Researcher: The target is the transcriptional regulator MraZ from Alphaproteobacteria: MAEGTKARAFISTTTVKVDAKGRLSVPAPLRTQLVAMGGEEELVAYPNFKLPCIECCHRDRLDQMCEATDELDVFSEQVDDIQGLIFGLSQALAWDTTGRITLPDLFIEHARIAGAAVITGMGRTFRIWNPEEYKADLAARMQRAKAEGLSLVLSRSGVGK

The starting nanobody, numbered sequentially along its chain, is: QVQLQESGGGLVQAGGSLRLSCAASGRTDNIIAVGWFRKAPGKEREFVAAIIQLNGKTYYADSVKGRFAFSRDNAKNTVYLQMNSLKPEDTAVYYCVALVLEYDSYDSFKFRAYWGQGTQVTVSS

Modelled complex:
Amino acid sequence: MAEGTKARAFISTTTVKVDAKGRLSVPAPLRTQLVAMGGEEELVAYPNFKLPCIECCHRDRLDQMCEATDELDVFSEQVDDIQGLIFGLSQALAWDTTGRITLPDLFIEHARIAGAAVITGMGRTFRIWNPEEYKADLAARMQRAKAEGLSLVLSRSGVGK
Amino acid sequence: QVQLQESGGGLVQAGGSLRLSCAASGRTDNIIAVGWFRKAPGKEREFVAAIIQLNGKTYYADSVKGRFAFSRDNAKNTVYLQMNSLKPEDTAVYYCVALVLEYDSYDSFKFRAYWGQGTQVTVSS
């Protein structure tokens, strides 16, 4: 059942080891979800636009990003550079028979990956973090939630609407 | 959603310096680029400077190149525009703008531009 499952969230947080060549195991639940969404045994990844982490998703999401056009023209003189960085740095990373991918050197440098990584679900994506950077980001998110009075609207999507 | 708050404008004599700040709050992890535009009376709003968040590459209008410099503090979600050797022609309301790539829950990704309220810079001769 593929169509409804494409809305299923990537969840949970797992710490994995990263070897000297940048290899890590992608948690089985995430791999199973990616395969259920269709296509190859792979994930698509790119450097997060701002945060020192790697954004990971199904290929369909990258394709959807390619279709975005709305208010991009405010930065019309920078469009080629913006799109080239987003899509030119994106990579498909196929996992091997043991569920491992190899992070490109650019991703390791961007996220400051060394020895271990935290893989955490973000709903429509999941992220690969240096553990210390993840801890800092989590703390910052909690502080922002307090300052802004953020509440979760858990009944809004997929729950008996 | 992203909210932007500018500060640092004011009155300065020609040849002087000011530093503008633009603090971002809200869902800032999807910001792609931040820019400064300015609007002087009787003129069209014009591009001043931009920074791409991913690689830190900066862009400047020819009229400010060499005099203005972008910097950022990612921990504070703030960018700065250092304005040196100011001229009366630099007098304008300066607007910060953030380009954000957002996912519409029903359709697709959209680029959205979020603008600050502006800060007045006045350079006296």

Modeller: Every structure and binding outcome here comes from computation, not experiment.

Researcher: What does N to I at position 55 of the binder do?

Modeller: Predicted binding is stronger, making this mutant the current lead. Both side chains rest against target L85 from CDR2, and isoleucine plausibly suits that nonpolar neighbour better. Elsewhere, binder I52 gains contact with target F49, and binder N30 forms a hydrogen bond to target N48.

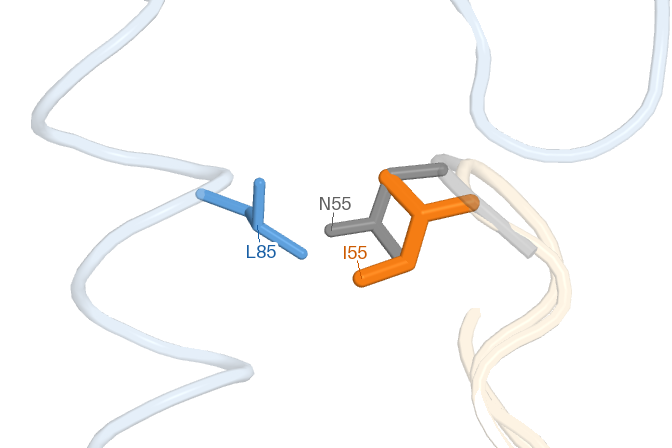
N to I at position 55 beside target L85, with the old side chain gray, the new one orange and the target blue. Each close-up shows one of several predicted models, with close polar atoms joined by dashes; the text goes by what most predictions agree on, which may be fewer bonds.

Researcher: And Y to T at position 59?

Modeller: Computed binding is essentially unchanged, so the current lead stays. This CDR2 tyrosine lies against target Q78 and D81 and hydrogen-bonds to D81. The shorter threonine bonds to Q78 instead, which may make up for the loss.

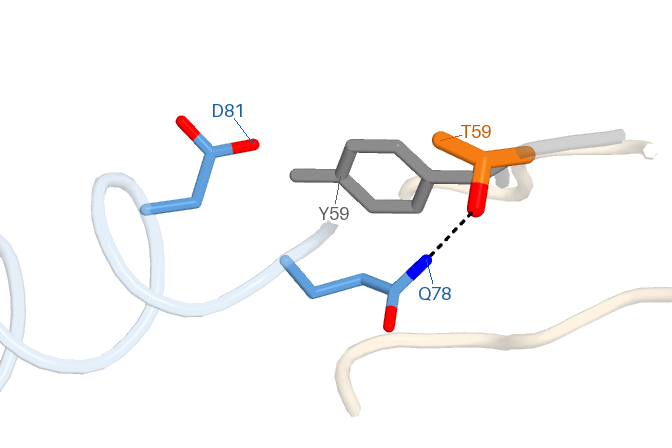
Y to T at position 59, with target Q78 and D81.

Researcher: What about L to K at position 54 with A to V at position 113?

Modeller: The pair is far inferior by the score and is dropped. In CDR2, L54 nestles against target P47, F49 and L85, with a backbone hydrogen bond to F49. Lysine loses that bond and P47, and brings a charge to a greasy patch. In CDR3, valine touches target E71 and V74 but lacks alanine's backbone bond to E71. Binder D29 also loses its salt bridge to target R127. Either swap could be responsible.

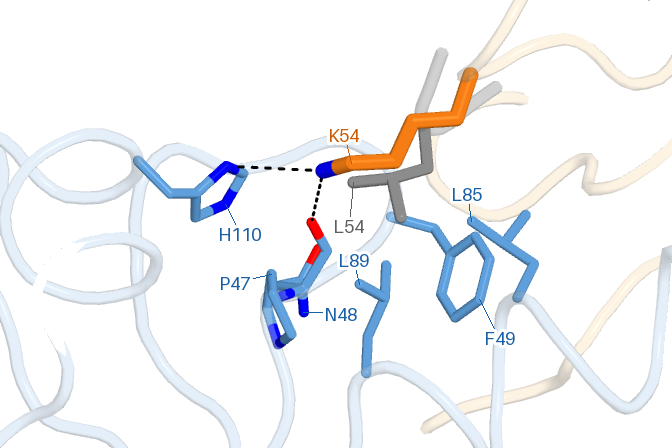
L to K at position 54, with target P47, F49 and L85 among its neighbours.

Researcher: Take G to R at position 35, I to Q at position 52 and D to Y at position 107.

Modeller: They are expected to hurt badly, and the mutant has no reliable pose. In the current lead, G35 in CDR1 grazes target F75, I52 in CDR2 sits against target F49, D81, I82 and L85, and D107 in CDR3 forms salt bridges with target R61 and R124. Crowding by arginine, a polar group in a largely hydrophobic site and lost charge pairing are all possible causes.

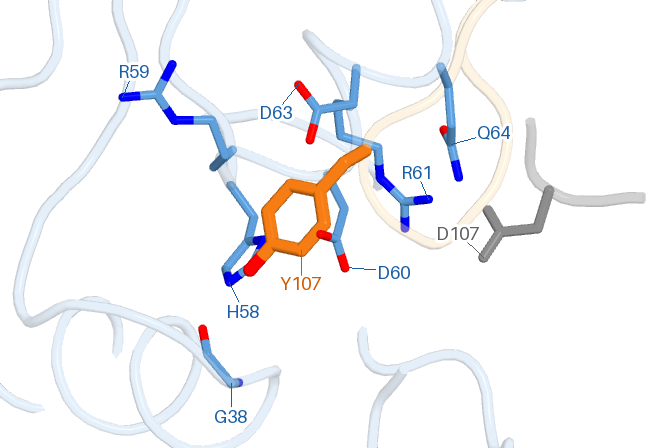
D to Y at position 107, overlaid on the earlier design's pose, near target R61, D63 and Q64.

Researcher: How do N to D at position 30 and E to P at position 102 fare?

Modeller: The score is about level, and neither is kept. In CDR1, aspartate gives up the hydrogen bond to target N48 and sits near the like charge of target E55. In CDR3, glutamate has no lasting contact, whereas proline touches target M65 and makes a backbone bond to target R61. A loss and a gain may be cancelling.

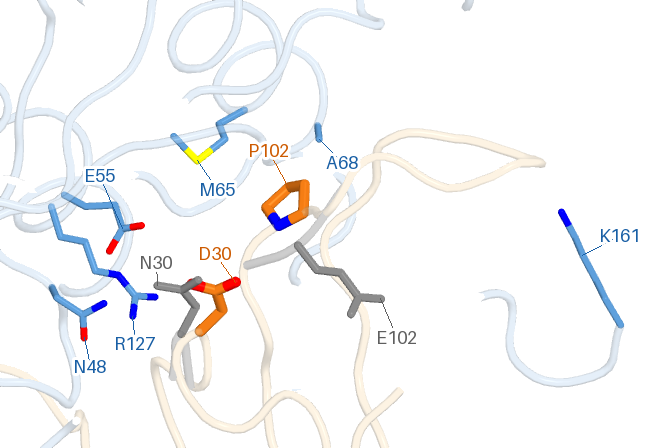
N to D at position 30 and E to P at position 102, with target N48, E55 and M65.

Researcher: What happens with A to W at position 33 and L to F at position 99?

Modeller: Computed binding goes down sharply, with no convincing placement on the target, so both are discarded. A33 in CDR1 and L99 in CDR3 both meet target F75, and L99 also reaches target L72 and I82. That space may be too tight for added rings, though one swap alone could be the cause.

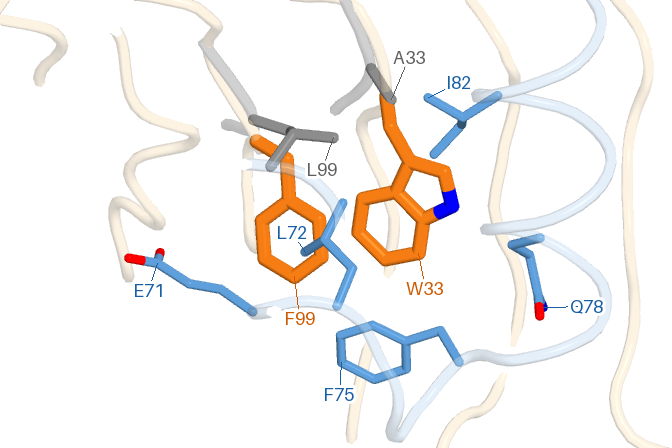
A to W at position 33 and L to F at position 99, around target L72, F75 and I82.

Researcher: And L to M at position 101, F to R at position 109 and Y to G at position 114?

Modeller: This CDR3 set is predicted to impair binding severely and is left behind. Methionine keeps leucine's contact with target M65 and adds F49, while position 114 has no consistent contact either way. F109 covers target R61, M65, R124 and T125, but arginine only brushes A68. Repulsion from the target's arginines is a plausible cause, although that swap is not isolated.

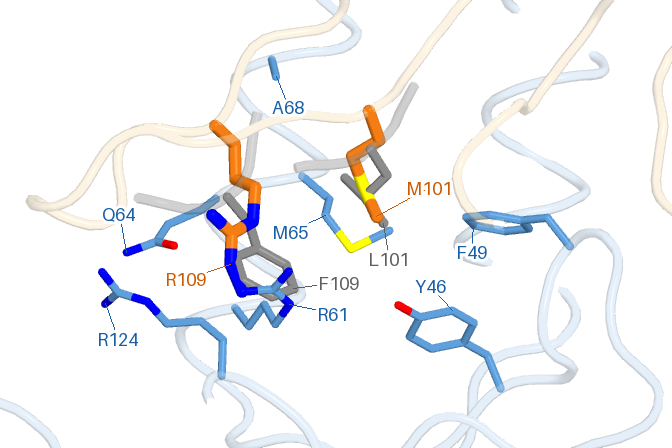
L to M at position 101 and F to R at position 109, with target F49, R61, M65 and R124.

Researcher: What of D to T at position 29, G to P at position 35 and Y to E at position 59?

Modeller: Predicted binding is much weaker, no dependable pose emerges, and the current lead stands. D29 in CDR1 forms salt bridges with target R127 and R141, which threonine cannot do. Proline might distort the strand at position 35, close to target F75, and glutamate would replace a hydrogen bond to target D81 with a like charge. Their effects cannot be separated.

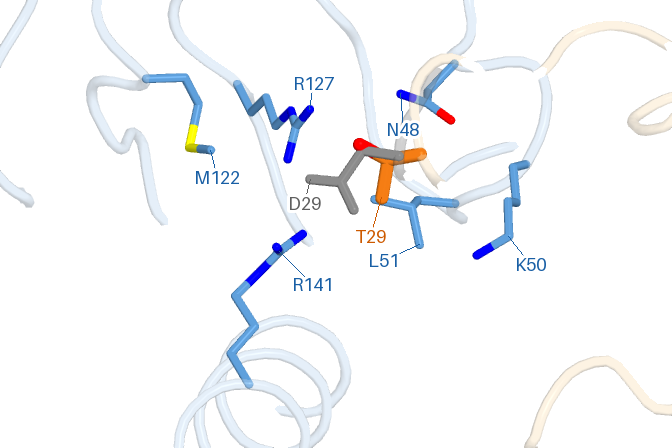
D to T at position 29, overlaid on the earlier design's pose, near target N48, R127 and R141.

Researcher: Consider Y to F at position 103 with F to V at position 109.

Modeller: This mutant is superior by the score and becomes the current lead. In CDR3, Y103 leans on target R124, while phenylalanine there spreads across R61, R124 and T125. Valine at 109 settles on target R61, Q64 and M65, leaving R124 and T125. The smaller residue may make room for the ring at 103, so the swaps could work together.

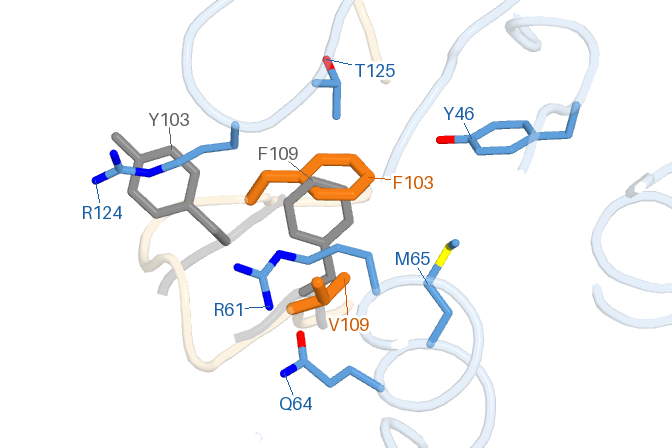
Y to F at position 103 and F to V at position 109, with target R61, Q64, M65, R124 and T125.

Researcher: What does I to L at position 32 do?

Modeller: It is expected to hurt a great deal and is not retained. Both isomers touch target F49 and I82 from CDR1, so their own contacts do not explain the drop. Binder N30 loses its bond to target N48, and binder I52 leaves target F49, suggesting that isoleucine's shape helps position its neighbours.

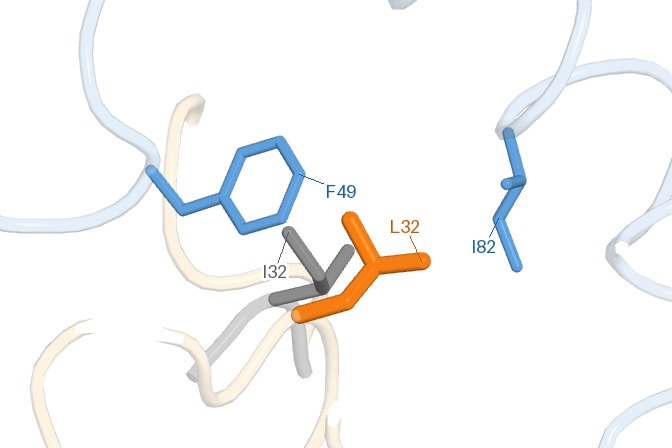
I to L at position 32, with target F49 and I82.

Researcher: And I to T at position 32, V to M at position 34 and S to A at position 108?

Modeller: Computed binding falls steeply, so the current lead holds. Threonine keeps target F49 but loses I82. Position 34 in CDR1 only skims target F75, and 108 in CDR3 only skims target Q64, before and after. Given the leucine result, I suspect position 32, though the other swaps may contribute.

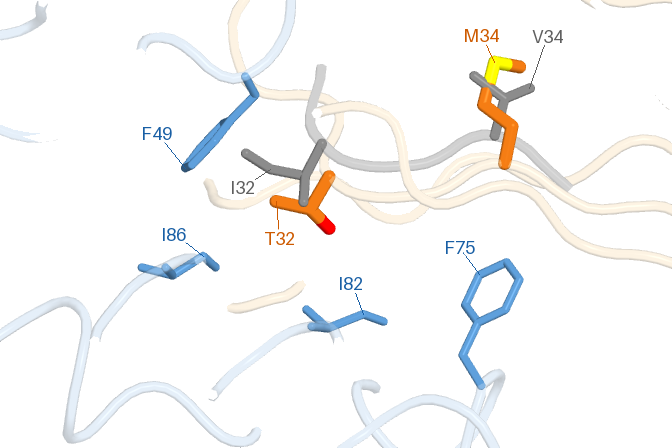
I to T at position 32 and V to M at position 34, with target F49, F75 and I82.

Researcher: How about F to M at position 103?

Modeller: Predicted binding is far weaker, and phenylalanine stays. Methionine holds target R61 but loses R124 and T125, and binder D104 loses its backbone bond to R124. A flat ring probably lies along these arginines better than a flexible chain does.

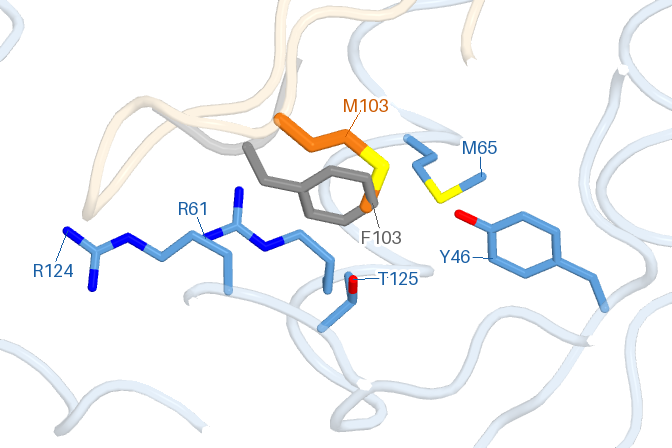
F to M at position 103, with target R61, R124 and T125.

Researcher: What comes of R to Y at position 112?

Modeller: It is much inferior by the score and is set aside. This CDR3 arginine hardly reaches target E71, and tyrosine makes no steady contact, so direct contacts explain little. Lost attraction to the glutamate or a shifted loop could matter. Binder I52 also slips off target F49 and I82.

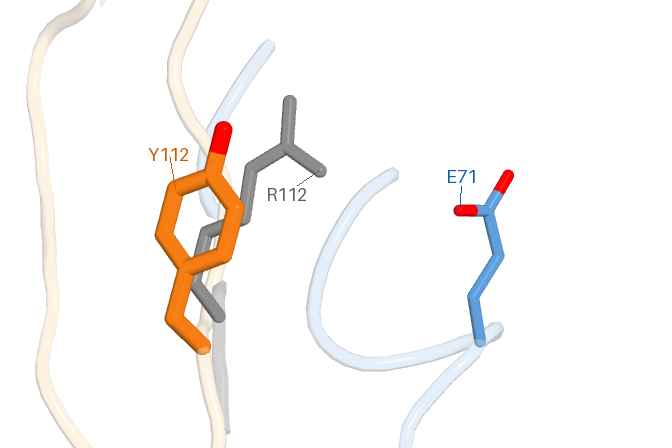
R to Y at position 112, with target E71.

Researcher: Take Q to W at position 53, I to N at position 55 and D to S at position 107.

Modeller: Together they are predicted to improve binding, and this mutant is now the current lead. In CDR2, tryptophan keeps glutamine's contact with target F49 and extends to K50, perhaps covering more surface. Asparagine returns at 55 with only a faint touch on target L85, so isoleucine is dispensable in this combination. D107 by now just grazes target R61 and Q64, as does serine. Tryptophan is the likeliest contributor, but no mutant isolates it.

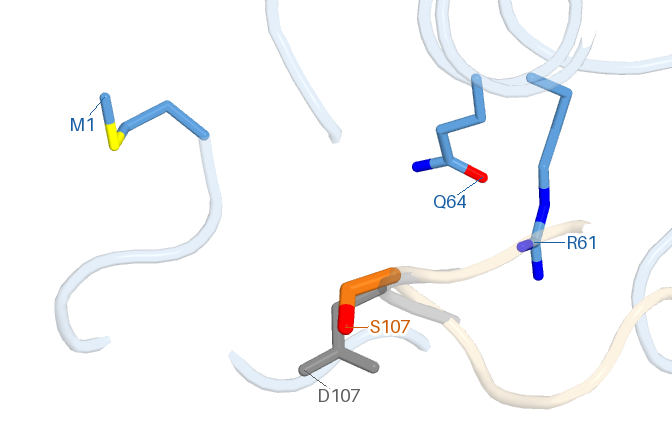
D to S at position 107, with target M1, R61 and Q64.

Researcher: And T to S at position 28?

Modeller: Computed binding holds about steady, and threonine stays. Either residue makes only a glancing contact with target K50 from CDR1, so the methyl group seems to matter little.

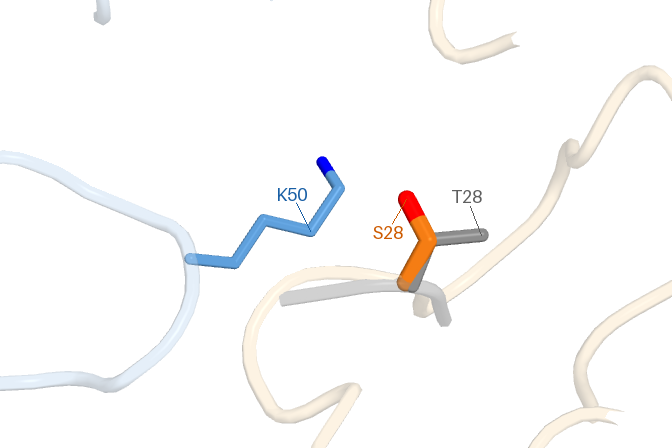
T to S at position 28, with target K50.

Researcher: Which design is best overall?

Modeller: The current lead, which is far superior to the start by the score and has a confidently predicted interface. It carries Q to W at position 53, Y to F at position 103, D to S at position 107 and F to V at position 109: QVQLQESGGGLVQAGGSLRLSCAASGRTDNIIAVGWFRKAPGKEREFVAAIIWLNGKTYYADSVKGRFAFSRDNAKNTVYLQMNSLKPEDTAVYYCVALVLEFDSYSSVKFRAYWGQGTQVTVSS

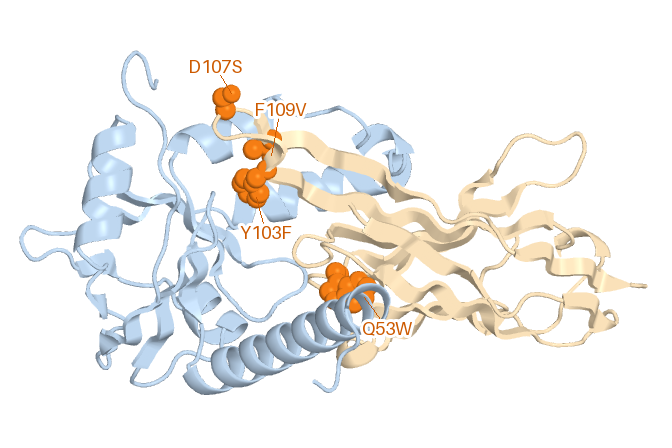
The final complex, with the target pale blue, the binder pale orange and side chains that differ from the start as orange spheres.

Researcher: What does this target want from a binder?

Modeller: The predictions favor nonpolar side chains of closely matched shape. Binder I32, I52, W53 and L54 surround target F49, with I52 and L54 also reaching L85. Binder A33, V97 and L99 meet target F75, while F111 covers L72. Beside target R61 and R124, the preferred pairing is an aromatic F103 with a compact V109.

Polar contacts complete the modelled interface: binder D29 with target R127 and R141, binder K57 with target D81, and backbone bonds to target F49 and E71. Positions 28 and 59 tolerate serine and threonine respectively.

Single swaps argue against leucine at 32, methionine at 103 and tyrosine at 112. With less certainty, since these come in combinations, the predictions also disfavor added bulk around target F75, polar or charged side chains at binder 52 and 54, arginine at 109, and losing the negative charge at 29.